A site that mixes charged side chains with exposed hydrophobic ones poses a chemical problem: a binder must cover the nonpolar surface without stripping water from charges that it cannot pair. The target here, a DUF4065 domain-containing protein from Alphaproteobacteria, presented such a surface to a three-helix minibinder of 78 residues. All structures and binding effects below were predicted by computation, not measured.

Target sequence: MSDFKIEEVINIIQDAGGKIVGRTRLQKIAYLLTATGLDGNFSFSYKHYGPFSETLASSAEIGALVGKLNEVQKQTSWGGTYSIYTADENAQEKDHSARSMLASIASDSNSIELELAATAVFLAYEGYEDAWEETAQRKPEKASPEHLENAKTLLKKLATVSVPRPLPTTLLN

Starting binder: MSPAERRREKERLEREAGEHVARRNAEAARTGRAEVIRRVQRKVAKLIRKLGSERLEEKFKRKYGYTDEEYEELVRSP

This is the structural model for those sequences.
């Protein structure tokens, strides 16, 4: 239990407004909070699919299994499944904290474009000269010109939030 | 071969090389995702076993479609 961060997952769900649709969306919201210095509870790595925290994933699973957070699985029409995570809203969540602002913007975004944006941020911090180009090479089936342009727009919107660690300026041009 | 034909051939070869790289990257991403999912499920299953809850083990097996034998192998693997 000490190796799991269940309350920290609940806090992220609350920051997003009490509901997050999808495991990938949960991961990318948590990553963006981490990359901007608003959270420090999870470590992220890239293992061929973009930034991912195994501790976040296992903490969400355990939290749901033991009933500390709610998870409902839904079927897609093409045979896959996705999860909806909910947690009780924090009464103090009505303030416009940087966490709640950033998490809400990310939570309301297109899932493909959020994934592309988070990947680009990760690769920029890893030192890639052209993080958008590297993102496109790693995610060719998702990185249409339209999706990439919208992902860049999403990052510009996220950059309006005042954060301890600003997003890489090379991504915002 | 004419200059136009040479240009078309170069473009074809460049496209084929790019398609090969994209295919290799997609294959690696699929393999990496499956491995990570399995690692996460293993970590959760090991915790459930440590907690000693038969009810949670049955819930886990049902959720992810494990047979009893597959679940025991998952829990035992390093």
């Amino acid at each position: 239990m000490s190796d799991f961060k269940i309350e920290e997952v609940i806090n992220i769900i609350q920051d997003a407004g009490g509901k997050i649709v999808g495991r990938t969306r949960l991961q990318k919201i948590a990553y963006l909070l981490t990359a901007t210095g608003l959270d420090g509870n999870f470590s992220f790595s890239y293992k061929h699919y973009g930034p991912f925290s195994e501790t976040l994933a296992s903490s969400a699973e355990i939290g749901a299994l033991v009933g500390k957070l709610n998870e409902v699985q839904k079927q897609t029409s093409w045979g896959g499944t996705y999860s909806i995570y909910t947690a009780d809203e924090n009464a103090q969540e009505k303030d416009h904290s940087a966490r709640s602002m950033l998490a809400s913007i990310a939570s309301d975004s297109n899932s493909i474009e959020l994934e592309l944006a988070a990947t680009a941020v990760f690769l920029a911090y890893e030192g890639y000269e052209d993080a958008w180009e590297e993102t496109a090479q790693r995610k060719p089936e998702k990185a249409s010109p339209e999706h990439l342009e919208n992902a860049k727009t999403l990052l510009k919107k996220l950059a309006t939030v005042s954060v301890p660690r600003p997003l890489p300026t090379t991504l915002l041009n | 071969m004419s200059p136009a034909e040479r240009r078309r051939e170069k473009e074809r070869l460049e496209r084929e090389a790019g398609e090969h790289v994209a295919r290799r990257n997609a294959e690696a991403a699929r393999t990496g995702r499956a491995e990570v999912i399995r690692r996460v499920q293993r970590k959760v299953a090991k915790l459930i076993r440590k907690l000693g809850s038969e009810r949670l083990e049955e819930k886990f097996k049902r959720k992810y479609g494990y047979t009893d034998e597959e679940y025991e192998e998952l829990v035992r693997s390093p």

Each step was made on, and compared with, the best design so far, called the reference. Substitutions always refer to the binder.

The first step, L47K in helix 2, gave a better predicted binder. Leu47 had rested against target Met1, Phe4 and Ile62, and lysine, with its long aliphatic stem, retained Phe4 and Ile62. The binder also shifted, and its distant Glu14 formed a salt bridge with target Lys19, so the benefit may have come from repositioning. This variant became the reference.

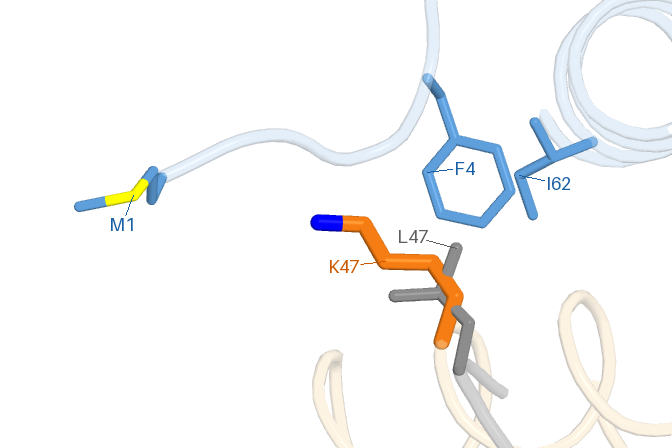
L47K beside target Met1, Phe4 and Ile62, with the old side chain gray, the new one orange and target residues blue. Throughout, dashed lines are the polar contacts of just the one model drawn; the text follows the consensus of the predictions, so the two can differ.

E14W and E19D, both in helix 1, together caused a large predicted loss. Trp14 lay against target Lys19 and Val21 but could not keep the salt bridge, while the shorter Asp19 hardly reached target Trp78, which Glu19 had contacted. Either change could have been responsible, and neither was kept.

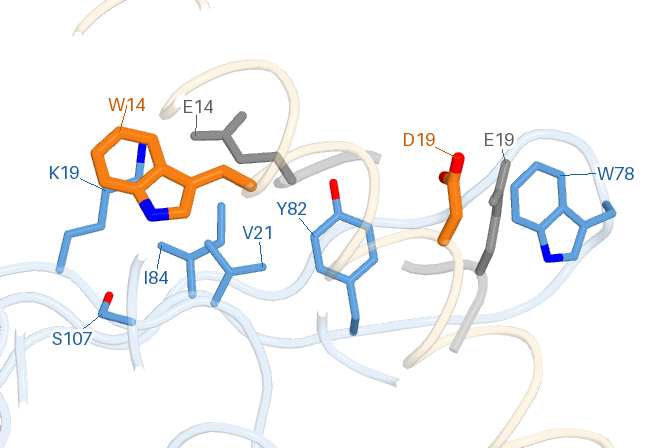
E14W and E19D with target Lys19, Val21 and Trp78.

Combining A17I in helix 1 with L56P in helix 3 was predicted to be strongly deleterious. Ala17 had sat against target Val21, and Leu56 had grazed target Leu65 and Val66. The variant could not be placed reliably on the target. Isoleucine may have crowded a space suited to alanine, or proline may have disrupted its helix.

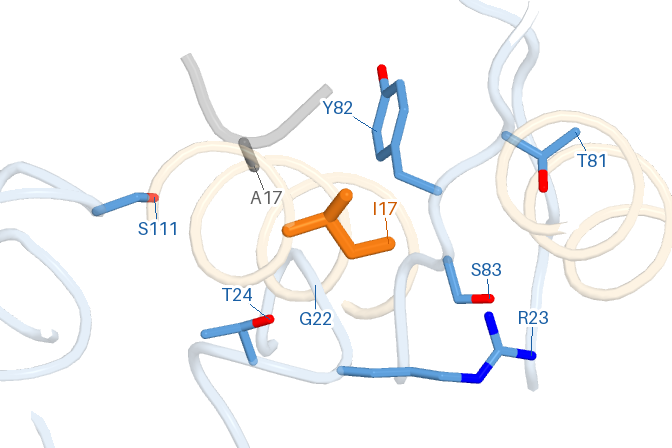
A17I laid onto the reference pose, near target Gly22, Thr24 and Tyr82.

L13K in helix 1 and R33M in helix 2 produced a large predicted gain. Lys13 gave up the contact that leucine had made with target Asp108, while Met33 lay against target Tyr49, as arginine had. Methionine plausibly suited this aromatic neighbourhood by covering it without burying a charge, but neither substitution was tested alone. Both entered the reference.

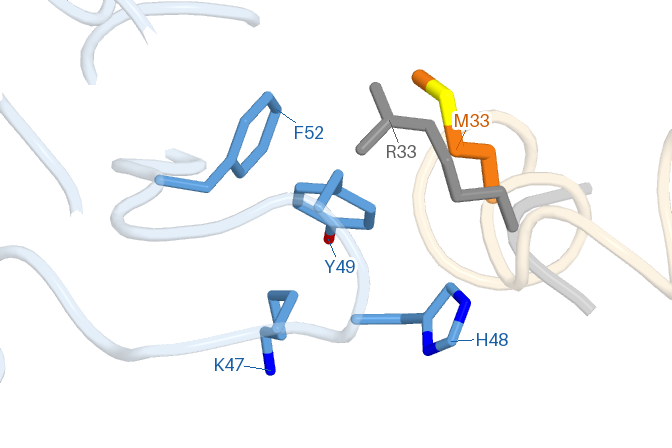
R33M among target Lys47, His48, Tyr49 and Phe52.

K47A was predicted to be neutral. Alanine still touched target Phe4 but no longer reached Ile62. Since a methyl group served about as well as lysine, the earlier gain at this position probably owed more to removing leucine than to adding a charge. The reference kept its lysine.

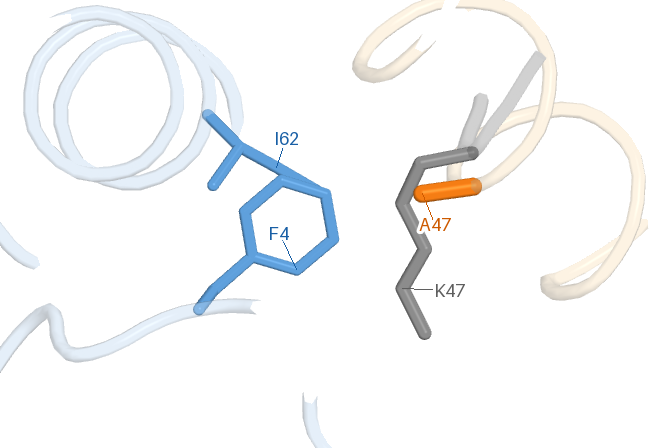
K47A next to target Phe4 and Ile62.

In helix 3, K63G made a poorer predicted binder. Lys63 had formed salt bridges with target Glu61 and Glu71, despite the like charge of target Arg23 nearby, and glycine made no lasting contact. The attraction had apparently outweighed the repulsion, although glycine may also have loosened the helix.

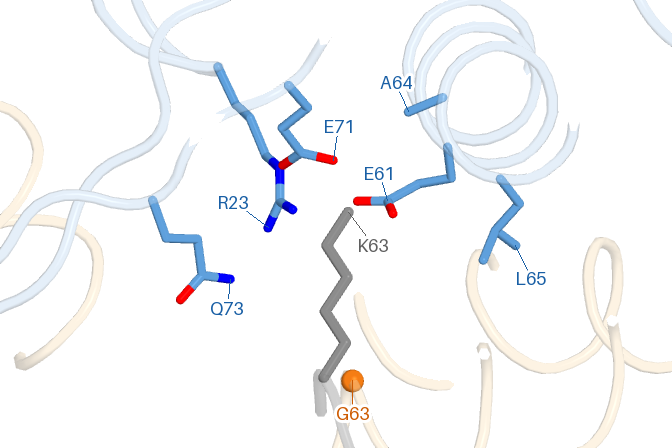
K63G with target Arg23, Glu61 and Glu71.

A predicted loss followed G32W, at the start of helix 2. Gly32 had only brushed target His48, whereas tryptophan lay across target Lys47, His48 and Tyr49, and the binder moved. Making room for the ring may have cost more than the added contact repaid.

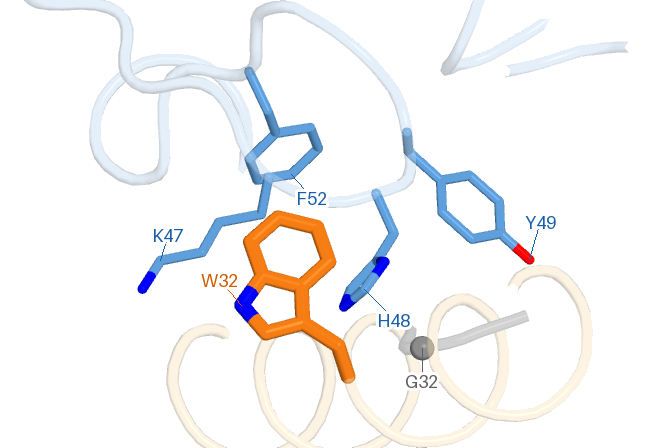
G32W beside target Lys47, His48 and Tyr49.

L56F, in helix 3, was predicted to be deleterious. Phenylalanine contacted target Val66 just as leucine did in the reference, so the contacts did not explain the result. A flat, rigid ring may simply have fitted this aliphatic patch less well.

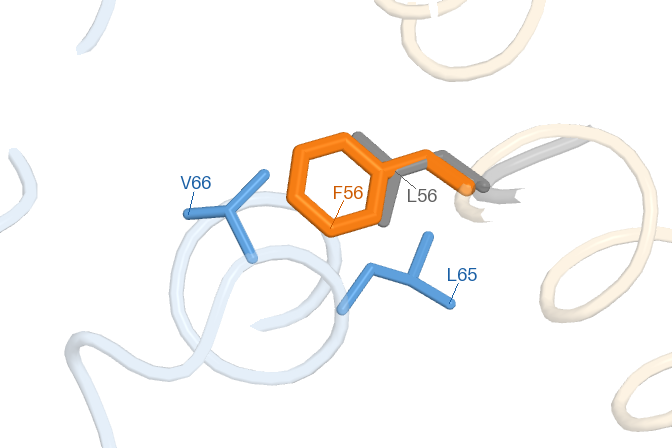
L56F near target Leu65 and Val66.

The helix 3 pair F60M and K63Y yielded a poorer predicted binder. Met60 made fuller contact with target Leu65, and Tyr63 lay against target Glu71 and Gln73. However, the salt bridges of Lys63 disappeared, as did the hydrogen bond from binder Tyr64 to target Glu61. The result was consistent with K63G in suggesting a need for positive charge here, although F60M may have contributed.

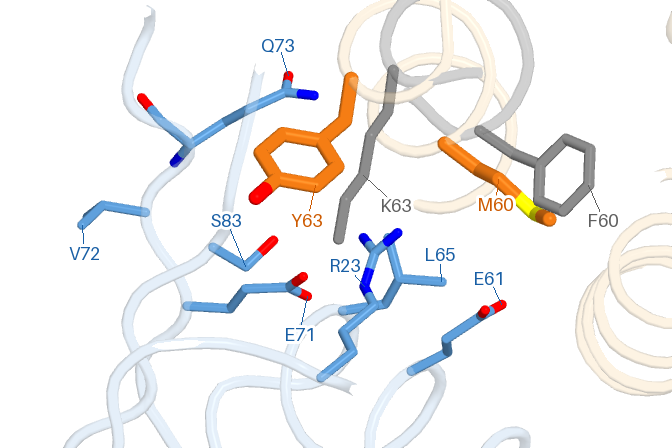
F60M and K63Y with target Glu61, Leu65, Glu71 and Gln73.

V40S, in the middle of helix 2, brought a large predicted loss. Valine had nestled against target Glu54, Ala57 and Ser58. Serine exchanged that packing for a hydrogen bond to the Ser58 backbone, and binder Lys63 lost its salt bridge to target Glu61. A hydroxyl is already well satisfied in water, so the new bond probably did little to replace the nonpolar contact.

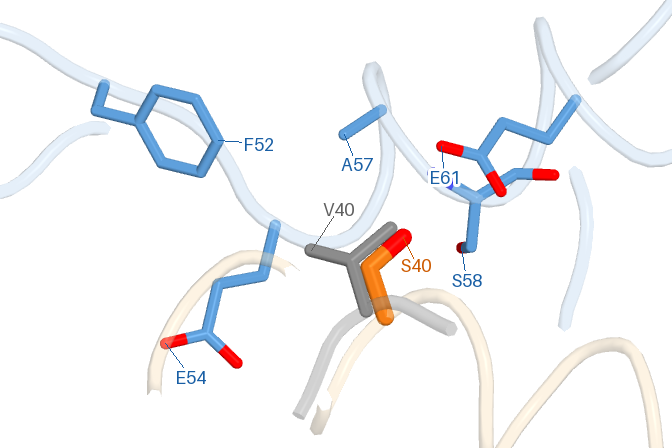
V40S facing target Glu54, Ala57 and Ser58.

Further along helix 2, I48Y gave a much poorer predicted binder. Ile48 had made a hydrophobic contact with target Ile62, and with tyrosine no dependable binding arrangement emerged. The bulky ring and its polar tip may have been hard to accommodate between the helices.

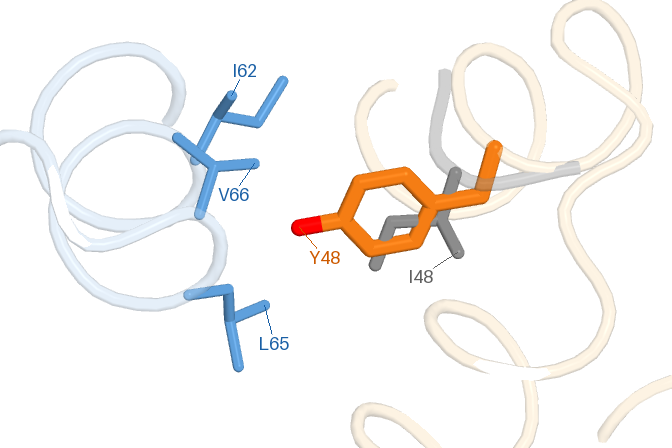
I48Y with target Ile62, Leu65 and Val66.

At the same position, I48R was predicted to be strongly deleterious. Again the binder's placement was too uncertain for contacts to be read. Arginine would have brought a charged group to the nonpolar surface around target Ile62, where shedding its water was likely to be costly.

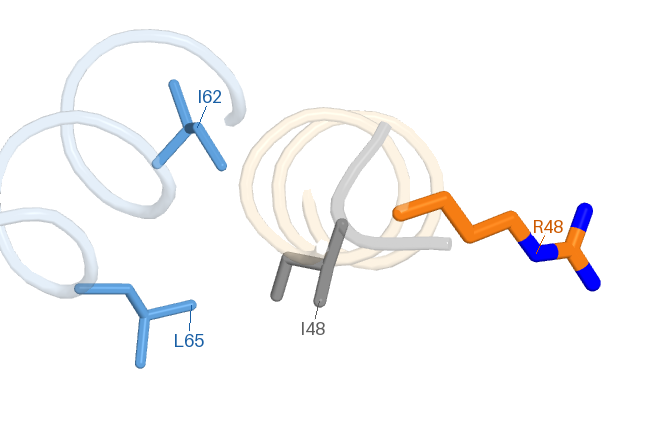
I48R laid onto the reference pose, beside target Ile62 and Leu65.

T31I, in the loop after helix 1, together with I48M left predicted binding about unchanged. Ile31 lost the marginal contact of threonine with target His48. Met48 reached both Ile62 and Leu65 of the target as the binder shifted. Unless the substitutions offset each other, position 48 seemed to accept a flexible nonpolar chain where it had rejected tyrosine and arginine. Neither was carried forward.

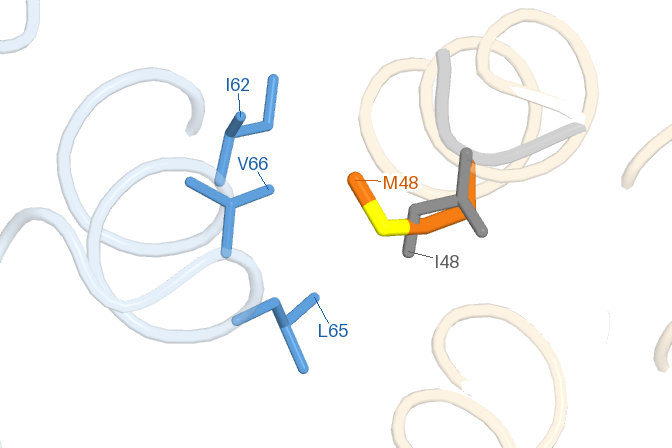
I48M near target Ile62, Leu65 and Val66.

With K59I and K63V in helix 3, the design suffered a large predicted loss. Lys59 had lain along target Leu65 and hydrogen-bonded to its backbone, whereas isoleucine scarcely reached it. Val63 could not replace the salt bridges to target Glu61 and Glu71, and binder Leu56 lost contact with target Val66. The greater loss than with K63G suggested a role for Lys59, though these β-branched replacements are also less suited to a helix than lysine.

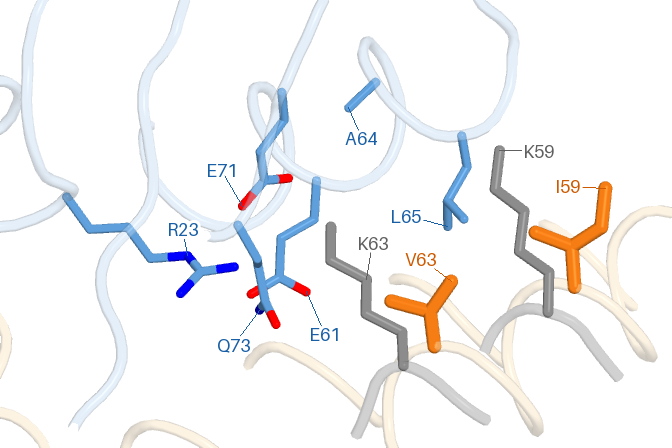
K59I and K63V with target Glu61, Leu65 and Glu71.

The charge reversal R24E, in helix 1, was predicted to be beneficial. Arg24 had made no persistent contact. Glu24 formed a salt bridge with target Lys28, a hydrogen bond with target Thr24 and a backbone hydrogen bond with target Tyr49. These partners apparently more than compensated for the like charge of nearby target Glu115. The substitution was kept.

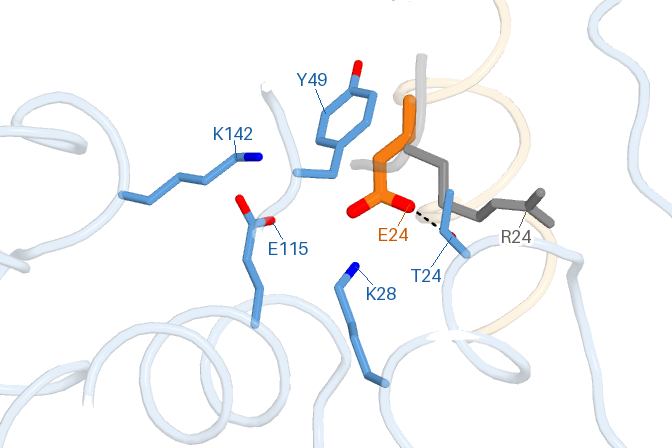
R24E, with the old binder laid onto the new pose, among target Thr24, Lys28, Tyr49 and Glu115.

This variant, carrying L13K, R24E, R33M and L47K, was the best overall. It was a much better predicted binder than the starting design, and its interface was modelled with confidence.

Final binder: MSPAERRREKERKEREAGEHVARENAEAARTGMAEVIRRVQRKVAKKIRKLGSERLEEKFKRKYGYTDEEYEELVRSP

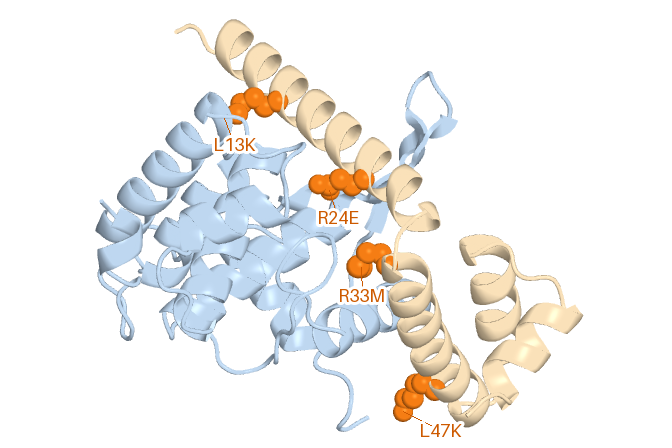
The final complex, with the target pale blue, the binder pale orange and side chains that differ from the start as orange spheres.

Taken together, the predictions favored charges placed opposite specific partners: binder Glu14 at target Lys19, Glu24 at target Lys28, and Lys63 at target Glu61 and Glu71. Binder Lys59 and Tyr64 added hydrogen bonds. The evidence was clearest for positions 24 and 63, which were each varied alone.

Elsewhere, the predictions favored aliphatic side chains of moderate size: valine at binder position 40 against target Ala57 and Ser58, isoleucine or possibly methionine at 48 near target Ile62, and leucine at 56 against target Val66. Methionine at 33, beside target Tyr49 and Phe52, was favored in combination with lysine at 13. At binder position 47, lysine or alanine was preferable to leucine.

The predictions disfavored removing the paired charges, putting serine at 40 or arginine at 48, and introducing aromatic rings at 32, 48 or 56. They also argued against the combination of isoleucine at 17 and proline within helix 3.